# Editing a nanobody against endodeoxyribonuclease RusA

Target, RusA: MTTFFMPMIPPTSTHQQQGHTVDKHGVHHFYKRNNGEAEAKLAAHLMKHIPEQPYHGAVQVIVKWCYPIKAKHQDGEPYTNKPDVDNLCKALFDIMTRLHYWGDDKQIYSAVVEKYWADVPGVFVQITEAEKEELK

Starting nanobody: ELQLVESGGGLVQAGGSLTVSCAASGDTSGIAIMGWSRQAPGKERELVAEIIVNGRTYYADTVKGRFTISRDNAKNTLYLQMNSLKPEDTAMYYCAALTISERGIYDHWGQGTQVTVSG

The two are predicted to dock like this:
Amino acid sequence: MTTFFMPMIPPTSTHQQQGHTVDKHGVHHFYKRNNGEAEAKLAAHLMKHIPEQPYHGAVQVIVKWCYPIKAKHQDGEPYTNKPDVDNLCKALFDIMTRLHYWGDDKQIYSAVVEKYWADVPGVFVQITEAEKEELK
Amino acid sequence: ELQLVESGGGLVQAGGSLTVSCAASGDTSGIAIMGWSRQAPGKERELVAEIIVNGRTYYADTVKGRFTISRDNAKNTLYLQMNSLKPEDTAMYYCAALTISERGIYDHWGQGTQVTVSG
């Protein structure tokens, strides 16, 4: 089980001003040029937490996106502003896959992705590998 | 402006060995992953091997045990030692790098070096 927290302002946009060079024949480009400052910061944090060995089995990933509190909100209150949780999830898992946390994101059999207003802004990640004998 | 230049390709007999090299120049800060991919005529480009900045390596099943990736950080040079070469290893071999910085996340590719394995 791997658990870490990435102290940062989570992304407030996931799609702005990306340059694309997507090769349809087996070459995957992450970004050619983009404004993804928050995504680049996310990737820089994720570099620090690459596991010693990639996960080979099925994994559960729990992600908590923690946004800085504004005056009328409280710590732990659900965050209901953009970006949508599915867009955040796609960005995070694409980066983790590229950084070899696992061989293929199909190994993620369970994802719990939540957004909150929080006293400490950042991204909480927990990765738990299910062993085949324990999956029955 | 990271530049990647491959060298060391050529013709080799089946069962032989060959080392290909990739020299990285320009802004080499922020390199997170370097690796080799290959493309045979009429086939899709496939990942061969990668090395992460922390030194961890990955190999395609088709080359595991025969190929070794390594990096000389002092020279900013990536190597692929290829042993027990087969005609199926015939391909254009491309060096690639992933960079991560405050400016973004980018893939970089070299021009390739041809490896031809004759039976």
């Amino acid at each position: 089980m791997t658990t870490f927290f990435m102290p940062m302002i989570p992304p407030t946009s996931t799609h702005q001003q990306q340059g694309h060079t997507v090769d349809k024949h087996g070459v995957h480009h992450f970004y050619k040029r983009n404004n993804g400052e928050a995504e680049a910061k996310l990737a820089a944090h994720l570099m620090k937490h690459i596991p010693e060995q990639p996960y080979h089995g099925a994994v559960q990933v729990i992600v908590k996106w923690c946004y800085p509190i504004k005056a009328k909100h409280q710590d732990g209150e659900p965050y209901t502003n953009k970006p949508d949780v599915d867009n955040l999830c796609k960005a995070l898992f694409d980066i983790m896959t590229r950084l070899h946390y696992w061989g293929d994101d199909k190994q993620i059999y369970s994802a719990v992705v939540e957004k909150y207003w929080a006293d400490v802004p950042g991204v909480f990640v927990q990765i738990t590998e299910a062993e085949k004998e324990e999956l029955k | 402006e990271l530049q990647l230049v491959e060298s060391g390709g050529g013709l080799v007999q089946a069962g032989g060995s060959l080392t290909v090299s990739c020299a990285a120049s320009g802004d080499t800060s922020g390199i997170a992953i370097m690796g080799w991919s290959r493309q045979a005529p009429g086939k899709e480009r496939e990942l061969v091997a990668e090395i992460i900045v922390n030194g961890r390596t990955y190999y395609a099943d088709t080359v595991k045990g025969r190929f070794t990736i390594s990096r000389d950080n002092a020279k900013n040079t990536l190597y692929l030692q290829m042993n027990s070469l087969k005609p199926e290893d015939t391909a254009m071999y491309y060096c690639a790098a992933l960079t991560i910085s405050e400016r973004g996340i980018y893939d970089h590719w070299g021009q390739g070096t041809q490896v031809t394995v004759s039976g």

None of these binders was made or tested, and their structures and binding effects alike are predictions.

## CDR3 and CDR1

We begin with histidine in place of Asp107 in the binder's CDR3, numbering straight along the chain. This variant was a far poorer predicted binder than the starting design, which remained the baseline. Asp107 had only grazed target Tyr31 and Arg98, yet with histidine the nanobody could not be placed reliably. Such faint contacts hardly explained the loss, though a negative charge near the arginine may have mattered.

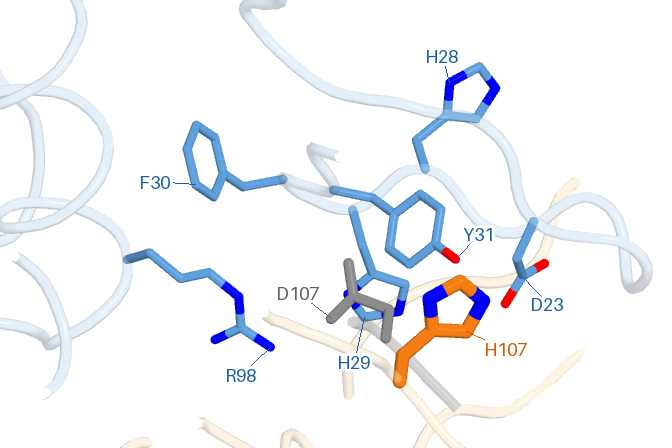
Histidine (orange) in place of Asp107 (gray), with target residues in blue, including Phe30, Tyr31 and Arg98. Throughout, dashed lines are the polar contacts of just the one model drawn; the discussion ignores those that don't recur across predictions.

Phenylalanine in place of Ile100, also in CDR3, underperformed in silico. The isoleucine had rested on a nonpolar stretch of target helix formed by Ala43, Ala44 and Met47, whereas the variant had no dependable binding position. Alanines offer a shallow surface, which may have accommodated a compact side chain more easily than a rigid ring.

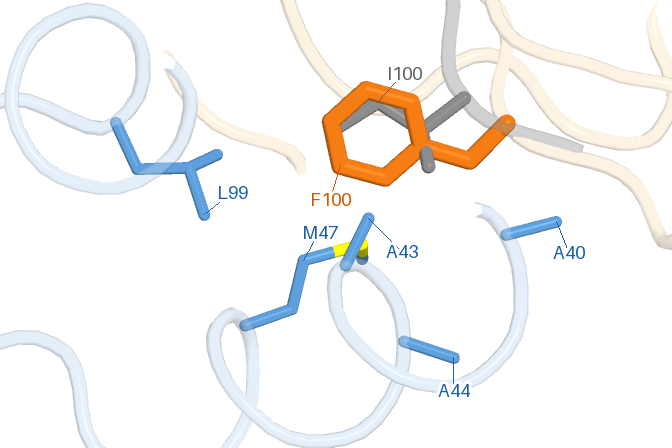
Phenylalanine in place of Ile100, with target Ala40, Ala43, Ala44 and Met47.

In CDR1, phenylalanine in place of Ala32 was predicted to be harmful. Both side chains lay against target Met47, so the ring found no new partner. Meanwhile, binder Ile100 traded target Met47 for Ala40, and binder Ile105 left target Ala43. The ring may have disturbed the way CDR3 sat on the helix.

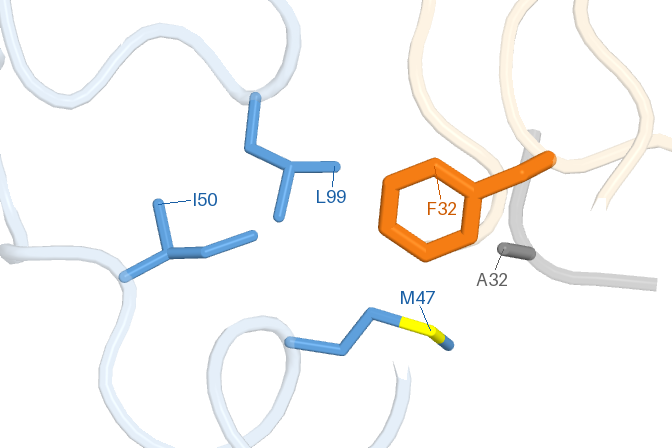
Phenylalanine in place of Ala32, with target Met47, Ile50 and Leu99.

## Around target Arg98 and His100

Phenylalanine in place of the binder's Leu98, in CDR3, gave a better predicted binder and became the baseline. Leucine had lain against target Arg98, and the ring kept that contact while reaching target Leu99. Binder Ile100 also picked up target Ala40, while binder Ile105 lost target Ala43. A broad, flat side chain plausibly covered more of the greasy surface offered by the target's leucine and the stem of its arginine.

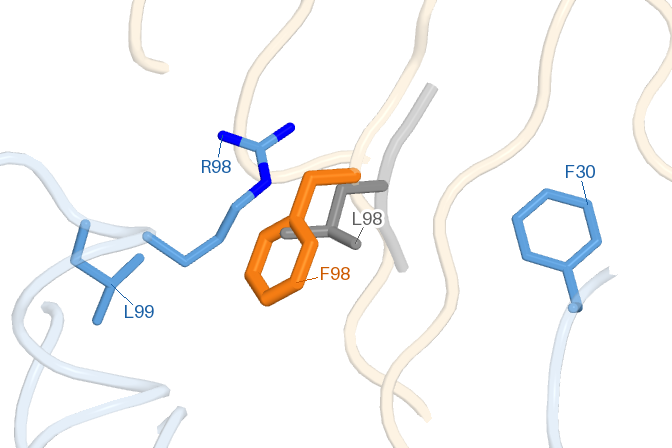
Phenylalanine in place of Leu98, with target Phe30, Arg98 and Leu99.

With aspartate in place of that new Phe98, the nanobody was far less likely to bind, by the model. Aspartate formed a salt bridge with target Arg98, but the ring's packing vanished and the binder shifted. Binder Ile100 moved from target Ala40 and Met47 onto Arg98 and Leu99, and binder Ile33 lost target Leu99. Apparently a charge pair could not replace nonpolar coverage here.

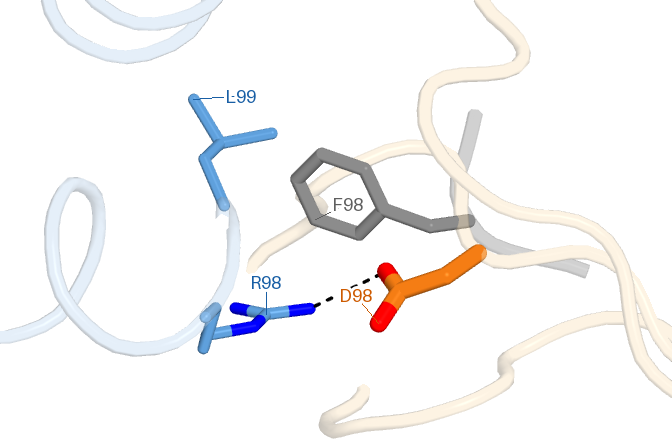
Aspartate in place of Phe98, with target Arg98 and Leu99.

In CDR2, asparagine in place of Glu50 was predicted to be very harmful. Glutamate had made a salt bridge with target Arg98 and a hydrogen bond with target His100. The neutral amide kept only the hydrogen bond. Nearby packing also rearranged, with binder Phe98 coming off target Leu99. The missing charge was the likeliest cause.

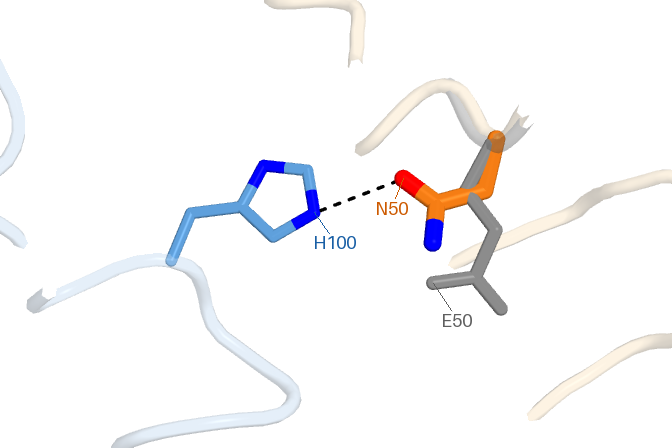
Asparagine in place of Glu50, with target His100 and the old binder overlaid on the new pose.

Leucine in place of Glu50 underperformed badly in silico. Leucine could supply neither the salt bridge to target Arg98 nor the hydrogen bond to target His100, and no trustworthy complex emerged. A hydrocarbon seemed a poor match for these polar partners.

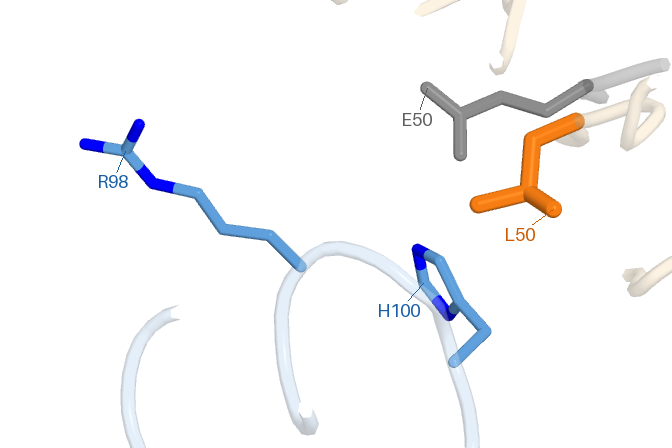
Leucine in place of Glu50, with target Arg98 and His100.

Back in CDR3, isoleucine in place of Asp107 made a much poorer predicted binder. In the Phe98 baseline, Asp107 formed a salt bridge with target Arg98, whereas isoleucine merely brushed target Phe30 and Tyr31. This suggested that the arginine was best met by acids from both CDR2 and CDR3.

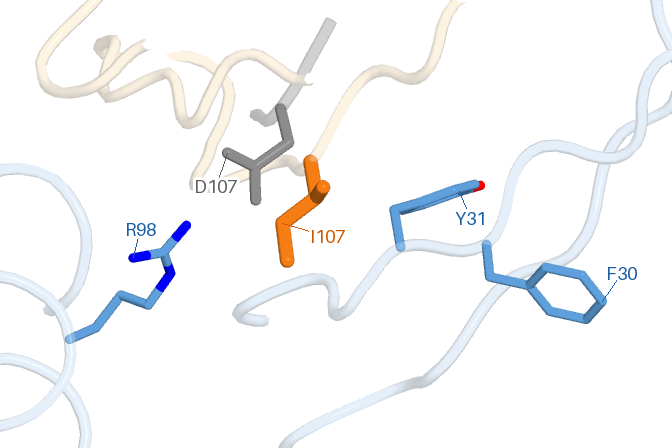
Isoleucine in place of Asp107, with target Phe30, Tyr31 and Arg98.

Tryptophan in place of Tyr58, in CDR2, left the nanobody less likely to bind, by the model. Either ring leaned on target His100, so the extra bulk added no partner, and binder Ile100 lost touch with target Met47. The local contacts did not clearly explain the decline.

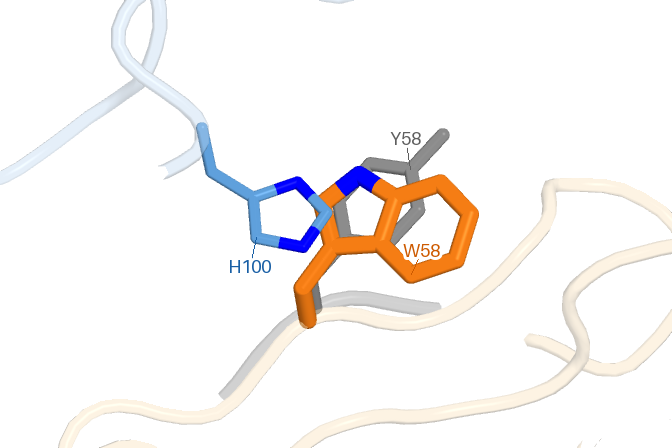
Tryptophan in place of Tyr58, with target His100.

Aspartate in place of Glu50 was predicted to be helpful, and it joined Phe98 in the baseline. The shorter acid preserved the salt bridge to target Arg98 and the hydrogen bond to target His100, and it also nestled against that histidine. Removing a methylene group while keeping the charge probably allowed a snugger fit.

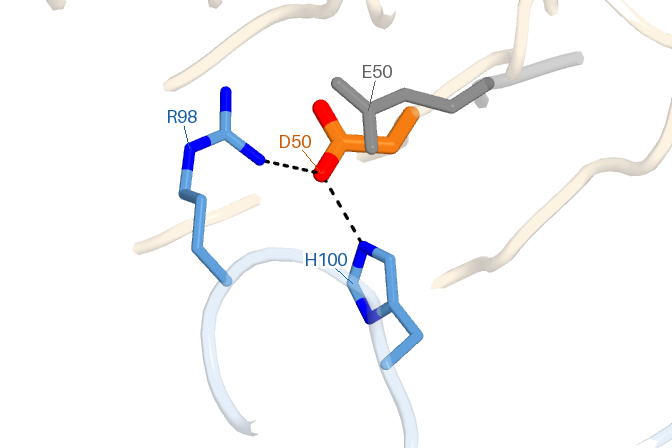
Aspartate in place of Glu50, with target Arg98 and His100.

## The target's Ala40 helix and Pro54 loop

Asparagine in place of Ser101, in CDR3, was predicted to be harmless but brought no clear gain, so serine stayed. Each residue only skimmed target Ala40. With so little contact, exchanging one small polar side chain for another presumably changed little.

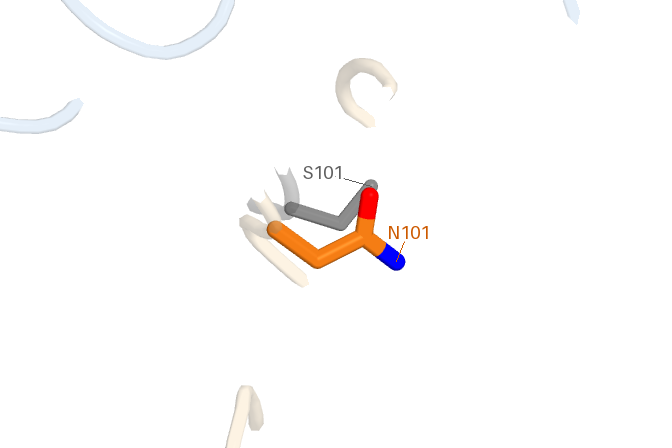
Asparagine in place of Ser101, with no target residue near enough to be drawn.

Serine in place of Tyr58 produced a far poorer predicted binder. In this baseline the tyrosine lay against target Pro54 and His100, and serine retained only the histidine. Binder Ile52 and Arg56 gained contacts, but binder Asp50 lost its salt bridge to target Arg98, and binder Phe98 slipped off target Leu99. The tyrosine ring may therefore have braced the interface beyond its own neighbours.

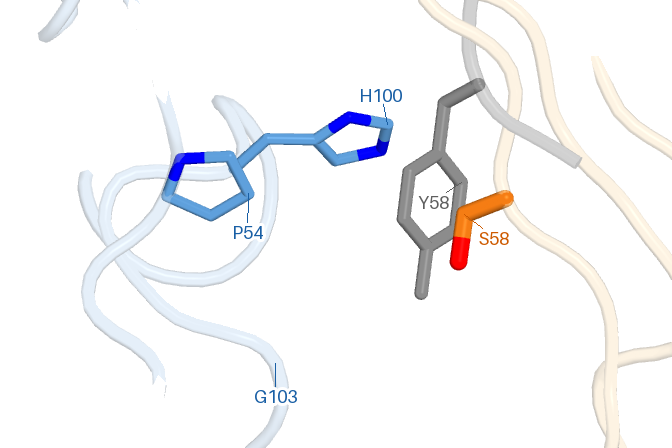
Serine in place of Tyr58, with target Pro54, His100 and Gly103.

Phenylalanine in place of Ile100, now on the baseline carrying Asp50 and Phe98, underperformed severely in silico. Isoleucine had covered target Ala40, Ala43 and Met47, and the ring gave up Ala40. The binder shifted, breaking the bridge from its Asp50 to target Arg98 and parting its Phe98 from target Leu99. Bulk against the helix seemed to lever other contacts out of position.

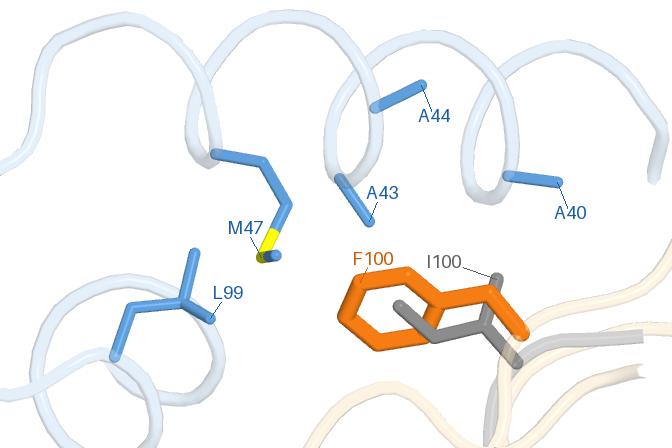
Phenylalanine in place of Ile100, with target Ala40, Ala43, Met47 and Leu99.

## Across the binding loops

The next variant combined lysine in place of Ala32 in CDR1 with serine in place of Arg103 and asparagine in place of Tyr106 in CDR3. It outperformed the baseline in silico, and all three edits were carried forward. Binder Lys32 lay against target Met47, as alanine had, perhaps using its flexible hydrocarbon stem. Binder Ser103, like the arginine, only grazed the region of target Gly36 and Glu37.

Binder Asn106 gave up the tyrosine's contact with the target's own Lys32 and found no stable replacement, while binder Ile100 lost target Met47. These contacts did not explain the gain, and no single edit could be credited.

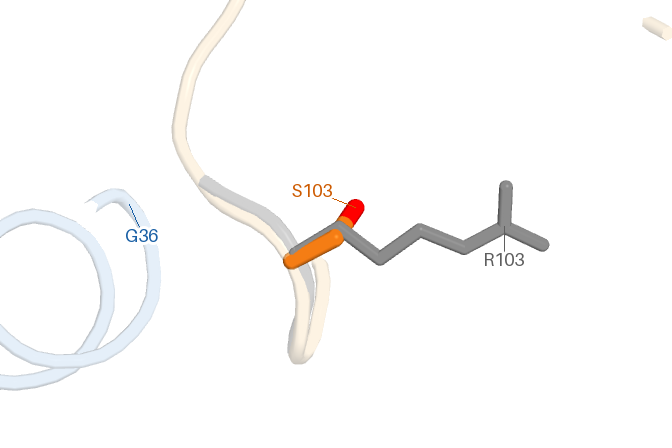
Serine in place of Arg103, with target Gly36.

Another variant put glutamate in place of Asp50 and serine in place of Arg56 in CDR2, along with arginine in place of Ile105 in CDR3. It was much less likely to bind, by the model, and had no reliable docked arrangement. In the baseline, Asp50 had engaged target Arg98 and His100, Arg56 had hydrogen-bonded to the backbone of target Ile50 and Pro51, and Ile105 had rested on target Ile95. Serine may have been too short to reach that backbone, and arginine ill suited to a nonpolar contact. Glutamate also reversed an earlier gain, but the three effects could not be separated.

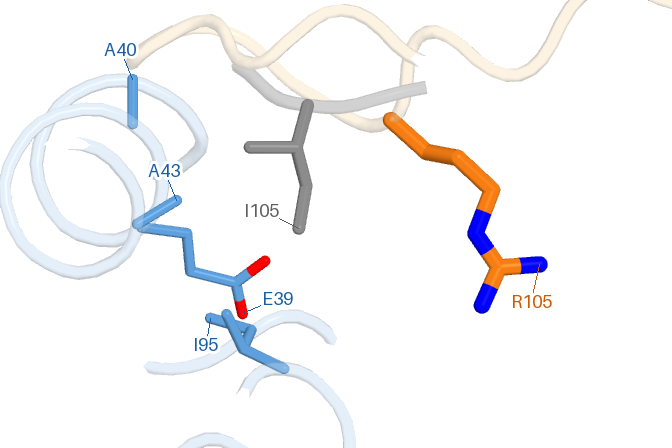
Arginine in place of Ile105, overlaid on the earlier design's pose, with target Glu39, Ala40, Ala43 and Ile95.

Histidine in place of Asp107, tried on the current baseline, was predicted to be harmful. The salt bridge to target Arg98 gave way to packing against target Arg98 and Lys32, plus a hydrogen bond between the backbones of the histidine and that lysine. The binder shifted and gained contacts elsewhere, including its Gln3 with target His29, although its Arg56 lost the bond to target Ile50. The new contacts apparently did not make up for the charge pair.

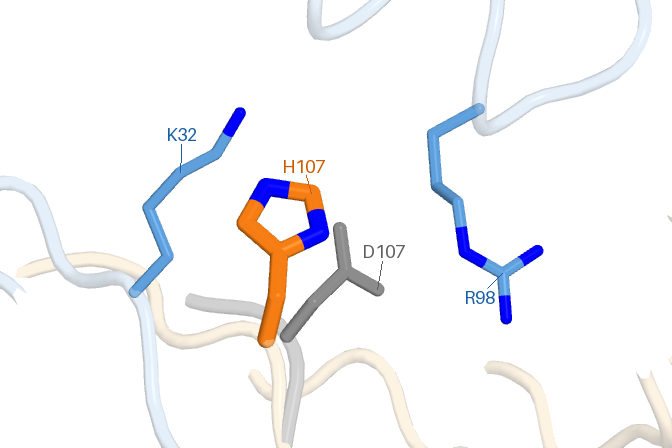
Histidine in place of Asp107, with target Lys32 and Arg98 and the old binder overlaid on the new pose.

Valine in place of Ile33 in CDR1, glycine in place of Asp50 in CDR2 and glutamate in place of Gly104 in CDR3 together gave a poorer predicted binder. In a shifted pose, valine kept the isoleucine's contact with target Leu99 and added His100, while binder position 104 still only skimmed target Gly36 and Ala40. Binder Gly50 lost both the salt bridge to target Arg98 and the hydrogen bond to target His100. Removing that acid was a plausible cause, though this variant did not isolate it.

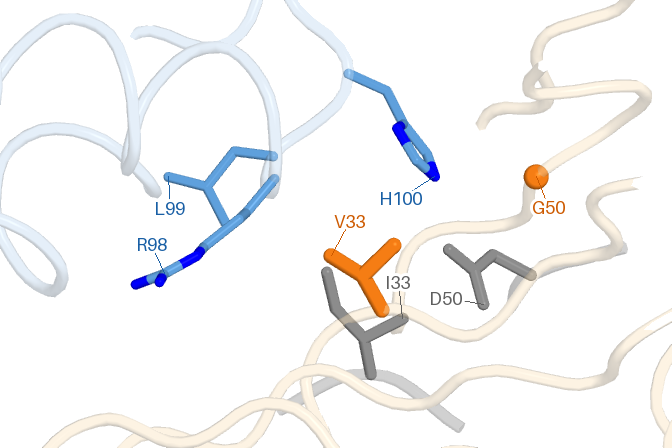
Valine in place of Ile33 and glycine in place of Asp50, with target Arg98, Leu99 and His100.

Histidine in place of the binder's Ile100 was predicted to be very harmful. Isoleucine had sat on target Ala40 and Ala43, and with histidine no convincing binding position was found. A polar ring was probably a poor partner for those methyl groups, in both shape and chemistry.

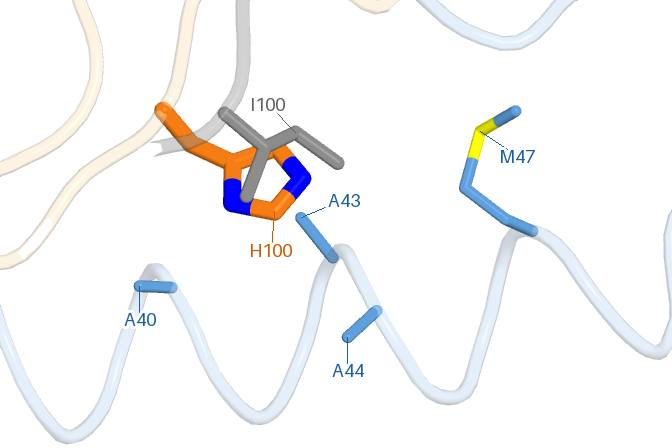
Histidine in place of Ile100, with target Ala40, Ala43, Ala44 and Met47.

## The whole interface

The best design overall was this one: ELQLVESGGGLVQAGGSLTVSCAASGDTSGIKIMGWSRQAPGKERELVADIIVNGRTYYADTVKGRFTISRDNAKNTLYLQMNSLKPEDTAMYYCAAFTISESGINDHWGQGTQVTVSG

It differed from the start at Lys32, Asp50, Phe98, Ser103 and Asn106. It was a far better predicted binder than the starting nanobody, and its interface was modelled with confidence.

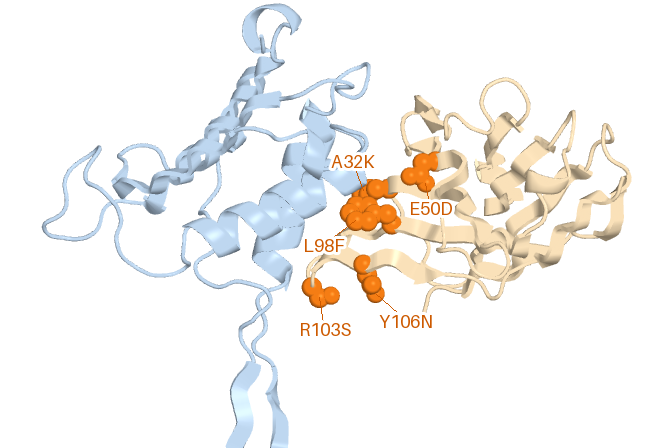
The final complex, with the target in pale blue, the binder in pale orange and side chains that differ from the start as orange spheres.

So what did RusA want from a binder? The predictions favored acids at binder positions 50 and 107, both paired with target Arg98. At position 50, which also met target His100, aspartate was preferred to glutamate. They favored phenylalanine at binder position 98, across target Arg98 and Leu99, and tyrosine at 58, against target Pro54 and His100. On the alanines of the target helix, they favored a compact aliphatic side chain, the binder's Ile100.

Binder Lys32, Ile33 and Ile105 added packing on target Met47, Leu99 and Ile95, respectively, and binder Arg56 held the backbone of a target loop, though the value of each was never isolated. The predictions argued against removing either acid, putting the tested rings at binder positions 32 or 100, trading Phe98 for an acid, or replacing Tyr58 with something much smaller or larger.